# Side-chain substitutions in a minibinder against a bacterial DUF3168 protein

The binder covers a mixed surface of helices, loops and a little strand on a bacterial DUF3168 domain-containing protein. Leucines and phenylalanines there offer hydrophobic contact, while a lysine-rich helix and an acidic loop supply charge.

Target sequence: MALLSEEEKKQLNKVLAKYPNSEDLDLTEFIAEVIGITGVHTEEGWYNQDINDTHITFYFMSDEDIDFSEDTNENEEYYIQVDIWSKEDCFKLKKKVKKLLKKAGFTYFTGNDQYEVETGIYHKAARFYFSMNVEGEN

The binder has 80 residues, forming two helices joined by an aspartate-rich loop.

Starting binder: NDDDLDEDFREFQRRMRAKFRAIFAAMKEFVEADDDDDDDDSPLYRRYRSLMSQFWALLREYLREYRRYRRERRRRRRRR

Predicted starting complex, target first:
Amino acid sequence: MALLSEEEKKQLNKVLAKYPNSEDLDLTEFIAEVIGITGVHTEEGWYNQDINDTHITFYFMSDEDIDFSEDTNENEEYYIQVDIWSKEDCFKLKKKVKKLLKKAGFTYFTGNDQYEVETGIYHKAARFYFSMNVEGEN
Amino acid sequence: NDDDLDEDFREFQRRMRAKFRAIFAAMKEFVEADDDDDDDDSPLYRRYRSLMSQFWALLREYLREYRRYRRERRRRRRRR
């Protein structure tokens, strides 16, 4: 069974295609748009107590300059953590997020799944890196 | 002269857009692939990862040149 629907694949193609014509690339907005294809509320940060429904947060894991196009930026890798917060089992949602980010050029390298019994919240964490090579291939 | 600066940048944009178009056509094949598992070792995935790396490297170069163009335009405006 395909994990991504045909509509989700179309949406991913649209997200990827817009940046070659863009005047700017905001990595935070890009990541939010890719994960947002799930239809689940997605924002940069941590658990949002104002959202009672399933939601997704992400953050960059380092102090490195995230302005990837700045002339002085020499970063070749970017690391992010994505967190899924849900009162229901969200194993399939986590697999979908992993597939979307993989197709967007991110590599998954570790995760952690937790359940907080006092609040009834599942918390699925996934960590990814994204690399680029100015010469083209790795 | 500002007209030459703008025309040089528009020509650069046309060249870069042609390169993006070619890479994106190849990337679309992978995005649309009916891939039910995370087989990171397949020849198709390795080729796609290489294409993605090239795509992002090319995009970085484009945005850096766009920023340079914007800065030079601002400098010429200030000196008027």

Nothing here is measured in an experiment: all structures and binding effects are computational predictions. Each mutant is built on the working design, the best binder so far, and compared with it.

## D40Q and L63Q

The predicted effect of D40Q with L63Q on binding is neutral. In the binder's loop, D40 forms a salt bridge with target K102, whereas glutamine rests against that lysine and hydrogen-bonds to the backbone of target Y108. On helix 2, L63 touches target D24, L25, F68 and S69, and glutamine keeps only L25. Salt bridges elsewhere also come and go, so gains may offset losses. The starting binder remains the working design.

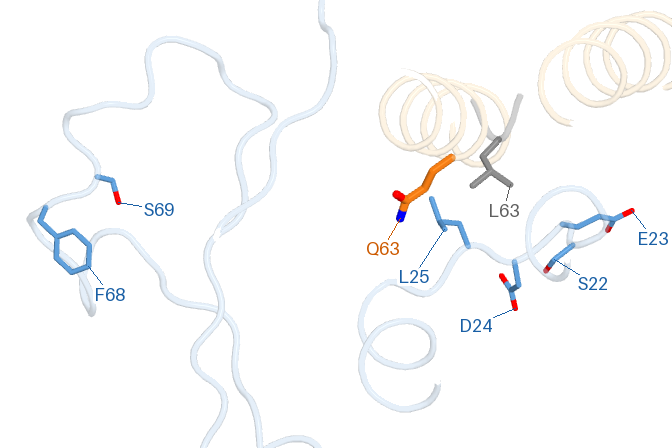
L63Q near target D24, L25, F68 and S69, with the old side chain in gray, the new one in orange and target residues in blue. Only one of the repeated predictions is pictured each time, with dashes for its possible hydrogen bonds; the discussion ignores those that don't recur across predictions.

## W56L and R68A

W56L with R68A is predicted to be unfavorable for binding. On helix 2, W56 lies against the hydrophobic target residues L25, F30, F68 and F130, and R68 pairs with target D71. The mutant cannot be placed reliably on the target, so its contacts are unknown. Either the smaller hydrophobic side chain or the missing charge could be responsible, and neither substitution is kept.

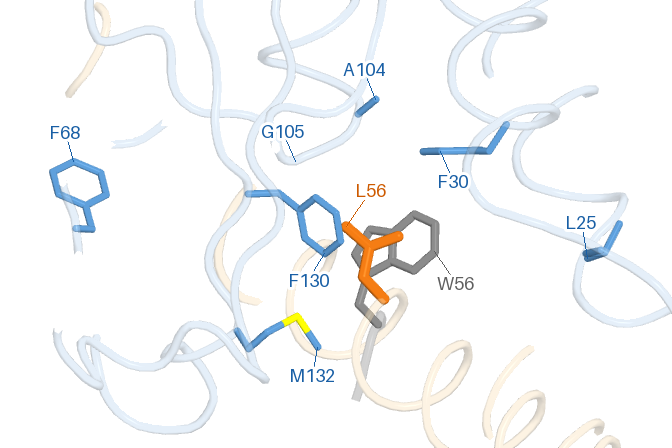
W56L among target L25, F30, F68 and F130.

## V31I, M52V and A57S

After V31I, M52V and A57S, the binder is expected to hold the target far more tightly than the working design does. On helix 1, isoleucine meets the same target residues as valine, K9, L12 and N13, and its extra carbon may fill the space better. On helix 2, V52 keeps methionine's contact with target G105 but loses A104, while S57, like alanine, touches target V134.

Elsewhere, binder W56 gains a hydrogen bond to the backbone of target A104, and binder R49 gains one to target T107, although others disappear. No single substitution can take the credit. All three enter the working design.

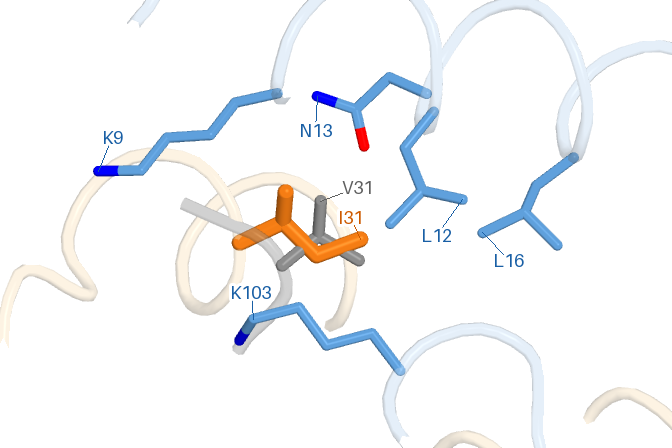
V31I beside target K9, L12 and N13.

## F24A and Y66W

The F24A and Y66W mutant is predicted to be far less able to bind. F24, on helix 1, covers target N13, L16 and A17, where alanine makes no lasting contact. Y66, on helix 2, packs against and hydrogen-bonds to target E23, which tryptophan only grazes. Removing the phenyl ring plausibly leaves a gap against the target helix, but both positions lose contacts. The pair is discarded.

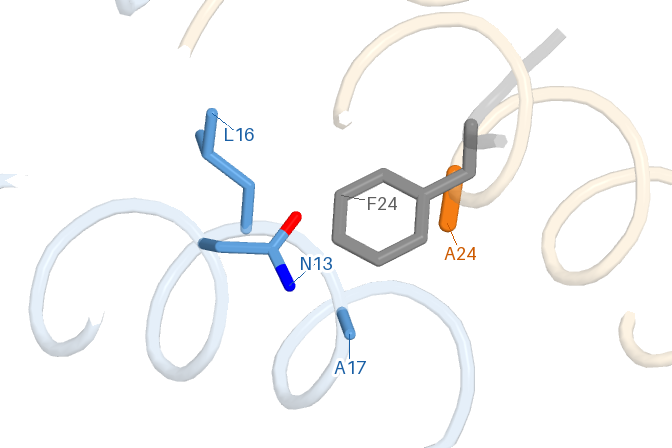
F24A facing target N13, L16 and A17.

## W56F and Y66R

The computed effect of W56F with Y66R is strongly detrimental. Phenylalanine stays among target L25, F30, F130 and M132, but it lacks the ring NH that tryptophan donates to the backbone of target A104. R66 looks well matched, forming a salt bridge with tyrosine's former partner, target E23, and hydrogen bonds to the nearby backbone. This suggests that position 56 accounts for the loss, without proving it. The working design is unchanged.

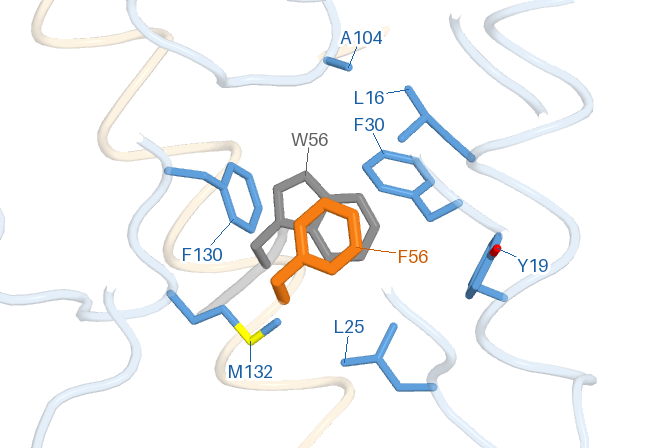
W56F with target L25, F30, A104, F130 and M132.

## Y45I and R60I

Y45I with R60I, both on helix 2, is modelled as highly unfavorable for binding. Y45 only brushes target K102, and isoleucine has no stable partner. R60 lies along target E76, M132 and N133 and hydrogen-bonds to N133, whereas I60 touches target M132 and V134 with a side chain that cannot hydrogen-bond. Binder R49, S57 and L59 also lose contacts, so the cost may be spread along the helix. Both substitutions are dropped.

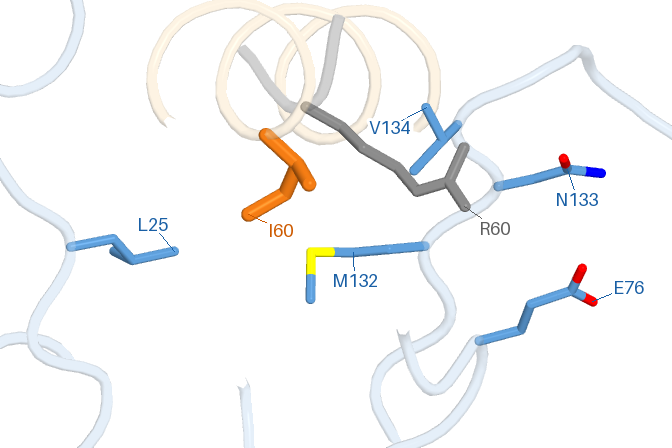
R60I near target E76, M132, N133 and V134.

## K28F and D37S

After K28F and D37S, the binder is predicted to hold on more loosely. On helix 1, phenylalanine touches target N13 as lysine does, and in the loop, serine is as marginal to target K99 as aspartate. These contacts do not explain the result. Indirect changes may contribute, including loss of the hydrogen bond from binder R60 to target N133. The mutant is set aside.

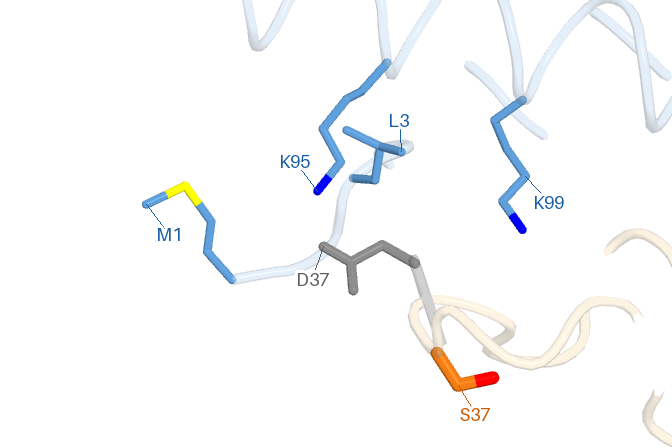
D37S with target M1, L3, K95 and K99.

## R49I and Y66N

R49I with Y66N is expected to leave the binder about as able to bind as before. R49, on helix 2, hydrogen-bonds to target T107 and the backbone of target K102, G105 and F106, while isoleucine merely skims K102 and K103. N66 likewise gives up tyrosine's hydrogen bond to target E23.

Surface hydrogen bonds compete with water and may be worth little here. New packing of binder F55 and W56 against target L16 may also compensate. The working design stays as it is.

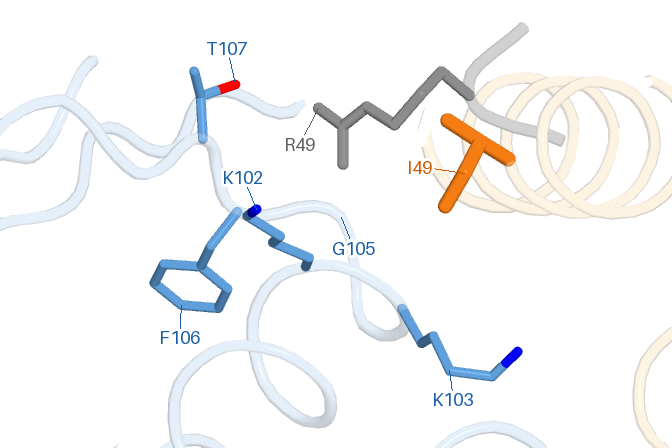
R49I beside target K102, G105, F106 and T107.

## D36S and S53G

The predicted effect of D36S with S53G is detrimental. Loop residue D36 has a faint contact with target K99 that serine lacks, and position 53 hardly reaches target V134 in either form. Binder R60 again loses its hydrogen bond to target N133. The direct contacts say little, although glycine could destabilize helix 2, and losing a negative charge could weaken attraction to the target's lysines. Neither is retained.

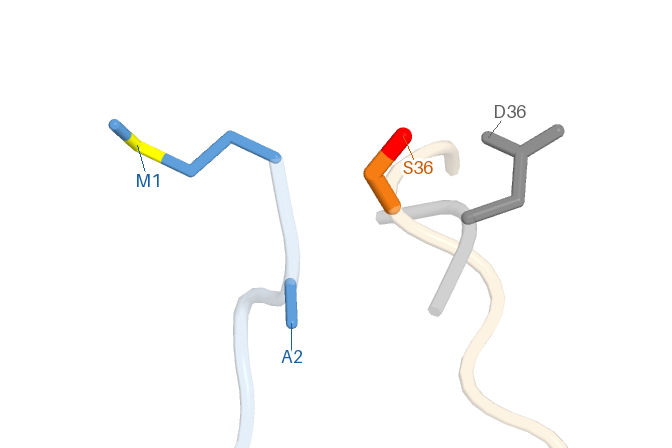
D36S near target M1 and A2.

## R17L, E32D and W56F

Together, R17L, E32D and W56F are computed to be very unfavorable for binding. On helix 1, L17 loses arginine's glancing contact with target N21, while D32 turns slight contacts with target K9 and N13 into hydrogen bonds. F56 keeps much of tryptophan's hydrophobic packing but loses target Y19, M132 and the bond to A104. W56F now accompanies a large loss with different partners, which strengthens the case against it. None of the three is kept.

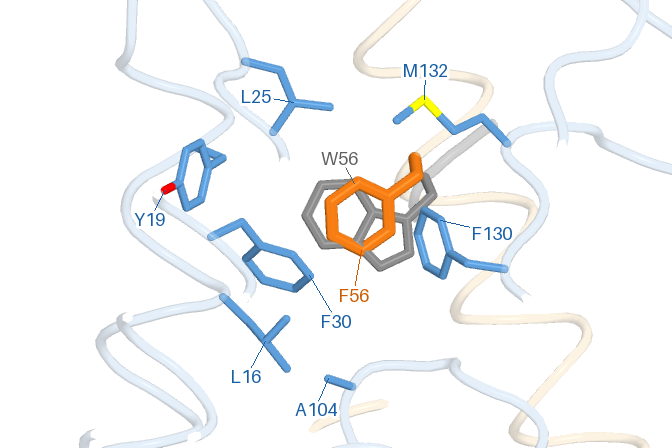
W56F amid target Y19, L25, F30, A104 and M132.

## D37N, D40S and F55E

After D37N, D40S and F55E, the binder's predicted grip is far looser. In the working design, D37 lies near target K99, D40 pairs with target K102, and F55 on helix 2 rests against target Y19 and P20. The mutant has no dependable modelled position. A carboxylate is probably a poor partner for those two rings, but the loop also loses two charges, so the causes cannot be separated. All three are rejected.

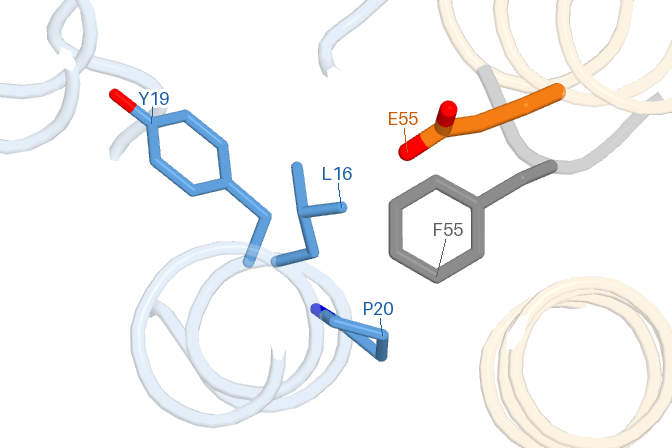
F55E facing target L16, Y19 and P20.

## K28I and D36A

K28I with D36A is predicted to leave the binder much less able to bind. Beforehand, K28 touches target N13 and D36 just reaches target K99. Afterward, the complex is too uncertain to read. Such modest contacts do not account for so large a loss, although earlier mutants involving either position also fare worse. The working design keeps K28 and D36.

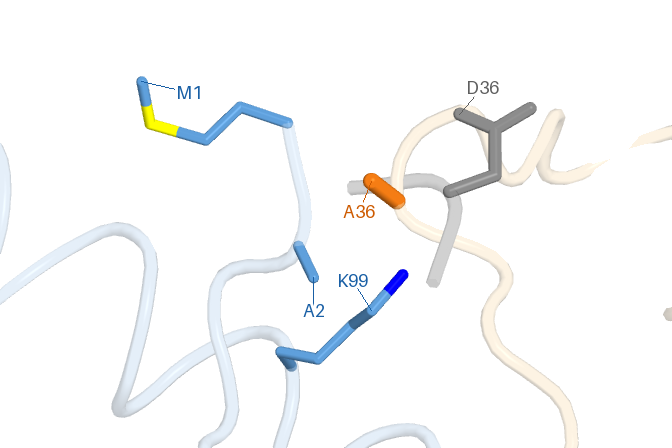
D36A with target M1, A2 and K99.

## F24L and E61Q

The modelled effect of F24L with E61Q on binding is favorable. Leucine keeps phenylalanine's contacts with target L16 and A17 and exchanges N13 for P20. Unlike alanine, it is long enough to reach this patch, and it may fit the nonpolar surface better than a flat ring. Position 61, on helix 2, has no persistent target contact before or after, so F24L is the likelier contributor, though it is not tested alone. Both join the working design.

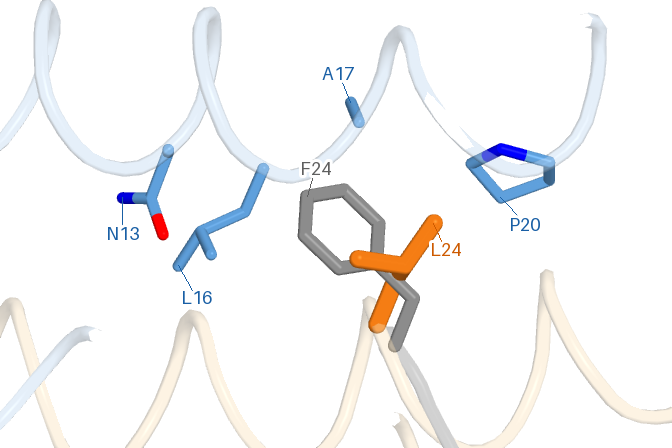
F24L beside target N13, L16, A17 and P20.

## L44A and W56L

L44A with W56L is predicted to be strongly unfavorable for binding, and no trustworthy arrangement of the complex emerges. L44, on helix 2, makes no regular contact with the target, though it could support the binder's fold. Leucine at 56 can neither match tryptophan's broad surface against target L25, F30, F130 and M132 nor replace its hydrogen bond to target A104, which seems the more direct explanation. Neither is carried forward.

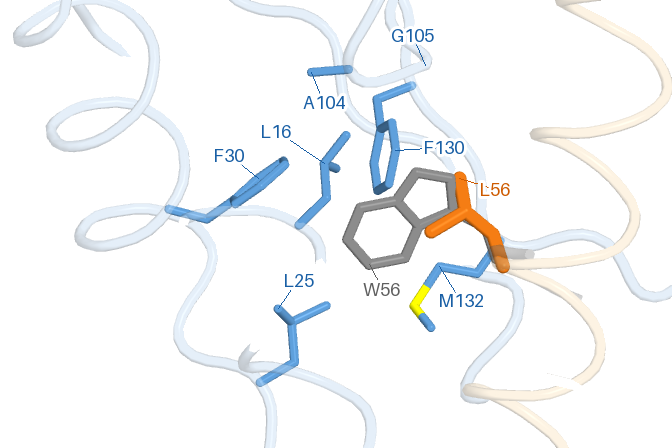
W56L laid onto the earlier design's pose, with target L25, F30, A104, F130 and M132.

## D40Q, W56L and L63Q

After D40Q, W56L and L63Q, the binder is expected to hold on far more loosely, and its placement is again unresolved. The substitutions remove the tryptophan, the charge paired with target K102, and the leucine now lying against target E23 and D24. D40Q with L63Q is predicted to be neutral in the starting binder, so W56L is the probable cause, although the background has since changed. The working design stands.

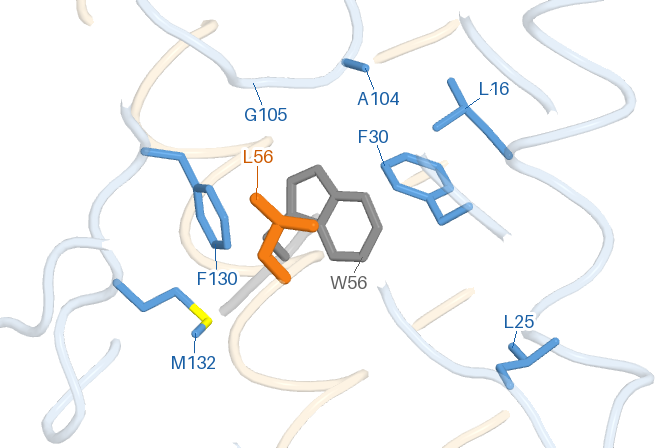
W56L surrounded by target L16, L25, F30, F130 and M132.

## I23L, E32D and Y48H

The I23L, E32D and Y48H mutant is predicted to bind about as well as the working design. Position 23, on helix 1, has no settled target contact with either side chain. D32 preserves a backbone hydrogen bond with target K9 and adds a bond to target N13. On helix 2, histidine reproduces tyrosine's packing and hydrogen bond at target K103, suggesting that either polar ring can serve. These substitutions are not adopted.

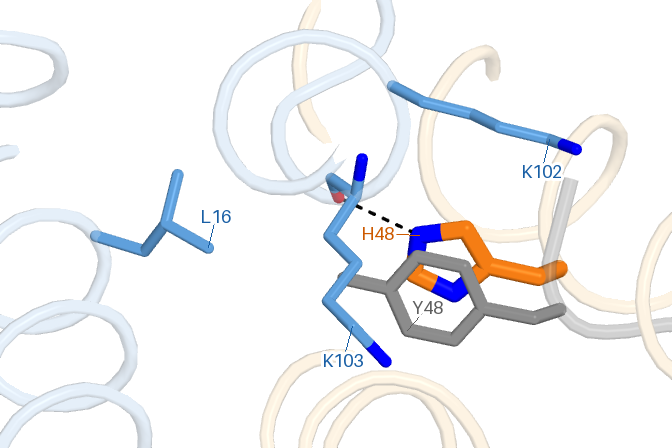
Y48H near target L16, K102 and K103.

## The final design

The best design carries F24L, V31I, M52V, A57S and E61Q. It is predicted to bind far better than the starting binder, and its interface is modelled with confidence.

Final binder: NDDDLDEDFREFQRRMRAKFRAILAAMKEFIEADDDDDDDDSPLYRRYRSLVSQFWSLLRQYLREYRRYRRERRRRRRRR

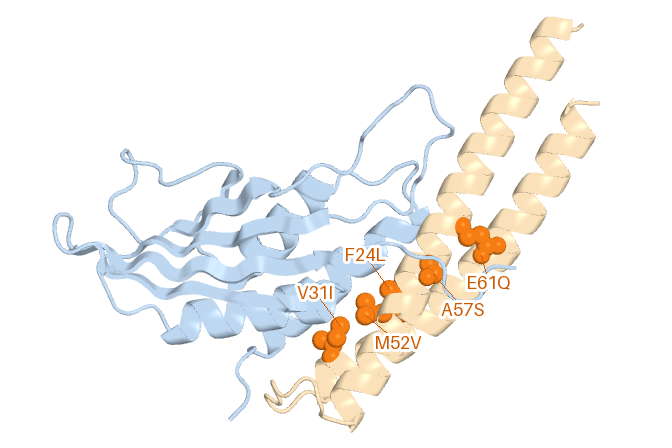
The final complex, with the target in pale blue, the binder in pale orange and side chains that differ from the start as orange spheres.

## What this target wants from a binder

The predictions most consistently favor tryptophan at binder position 56, packed among target L25, F30, F130 and M132 and hydrogen-bonded to the backbone of A104. They also favor substantial hydrophobic side chains along the target surface from K9 to P20, supplied by binder L24, I31 and F55. Binder V52 and S57 are favored as part of a set with I31.

Among polar residues, the favored designs keep binder K28 against target N13, binder R60 beside target M132, and an acidic loop facing target K99, K102 and K103. Binder positions 32, 40, 48, 49, 63 and 66 each tolerate a substitution in at least one combination.

The predictions argue against leucine or phenylalanine at 56 and, less firmly, against alanine at 24, glutamate at 55, isoleucine at 60, glycine at 53, hydrophobic residues at 28 and loss of the aspartate at 36. Because every mutant combines substitutions, each of these preferences remains an inference.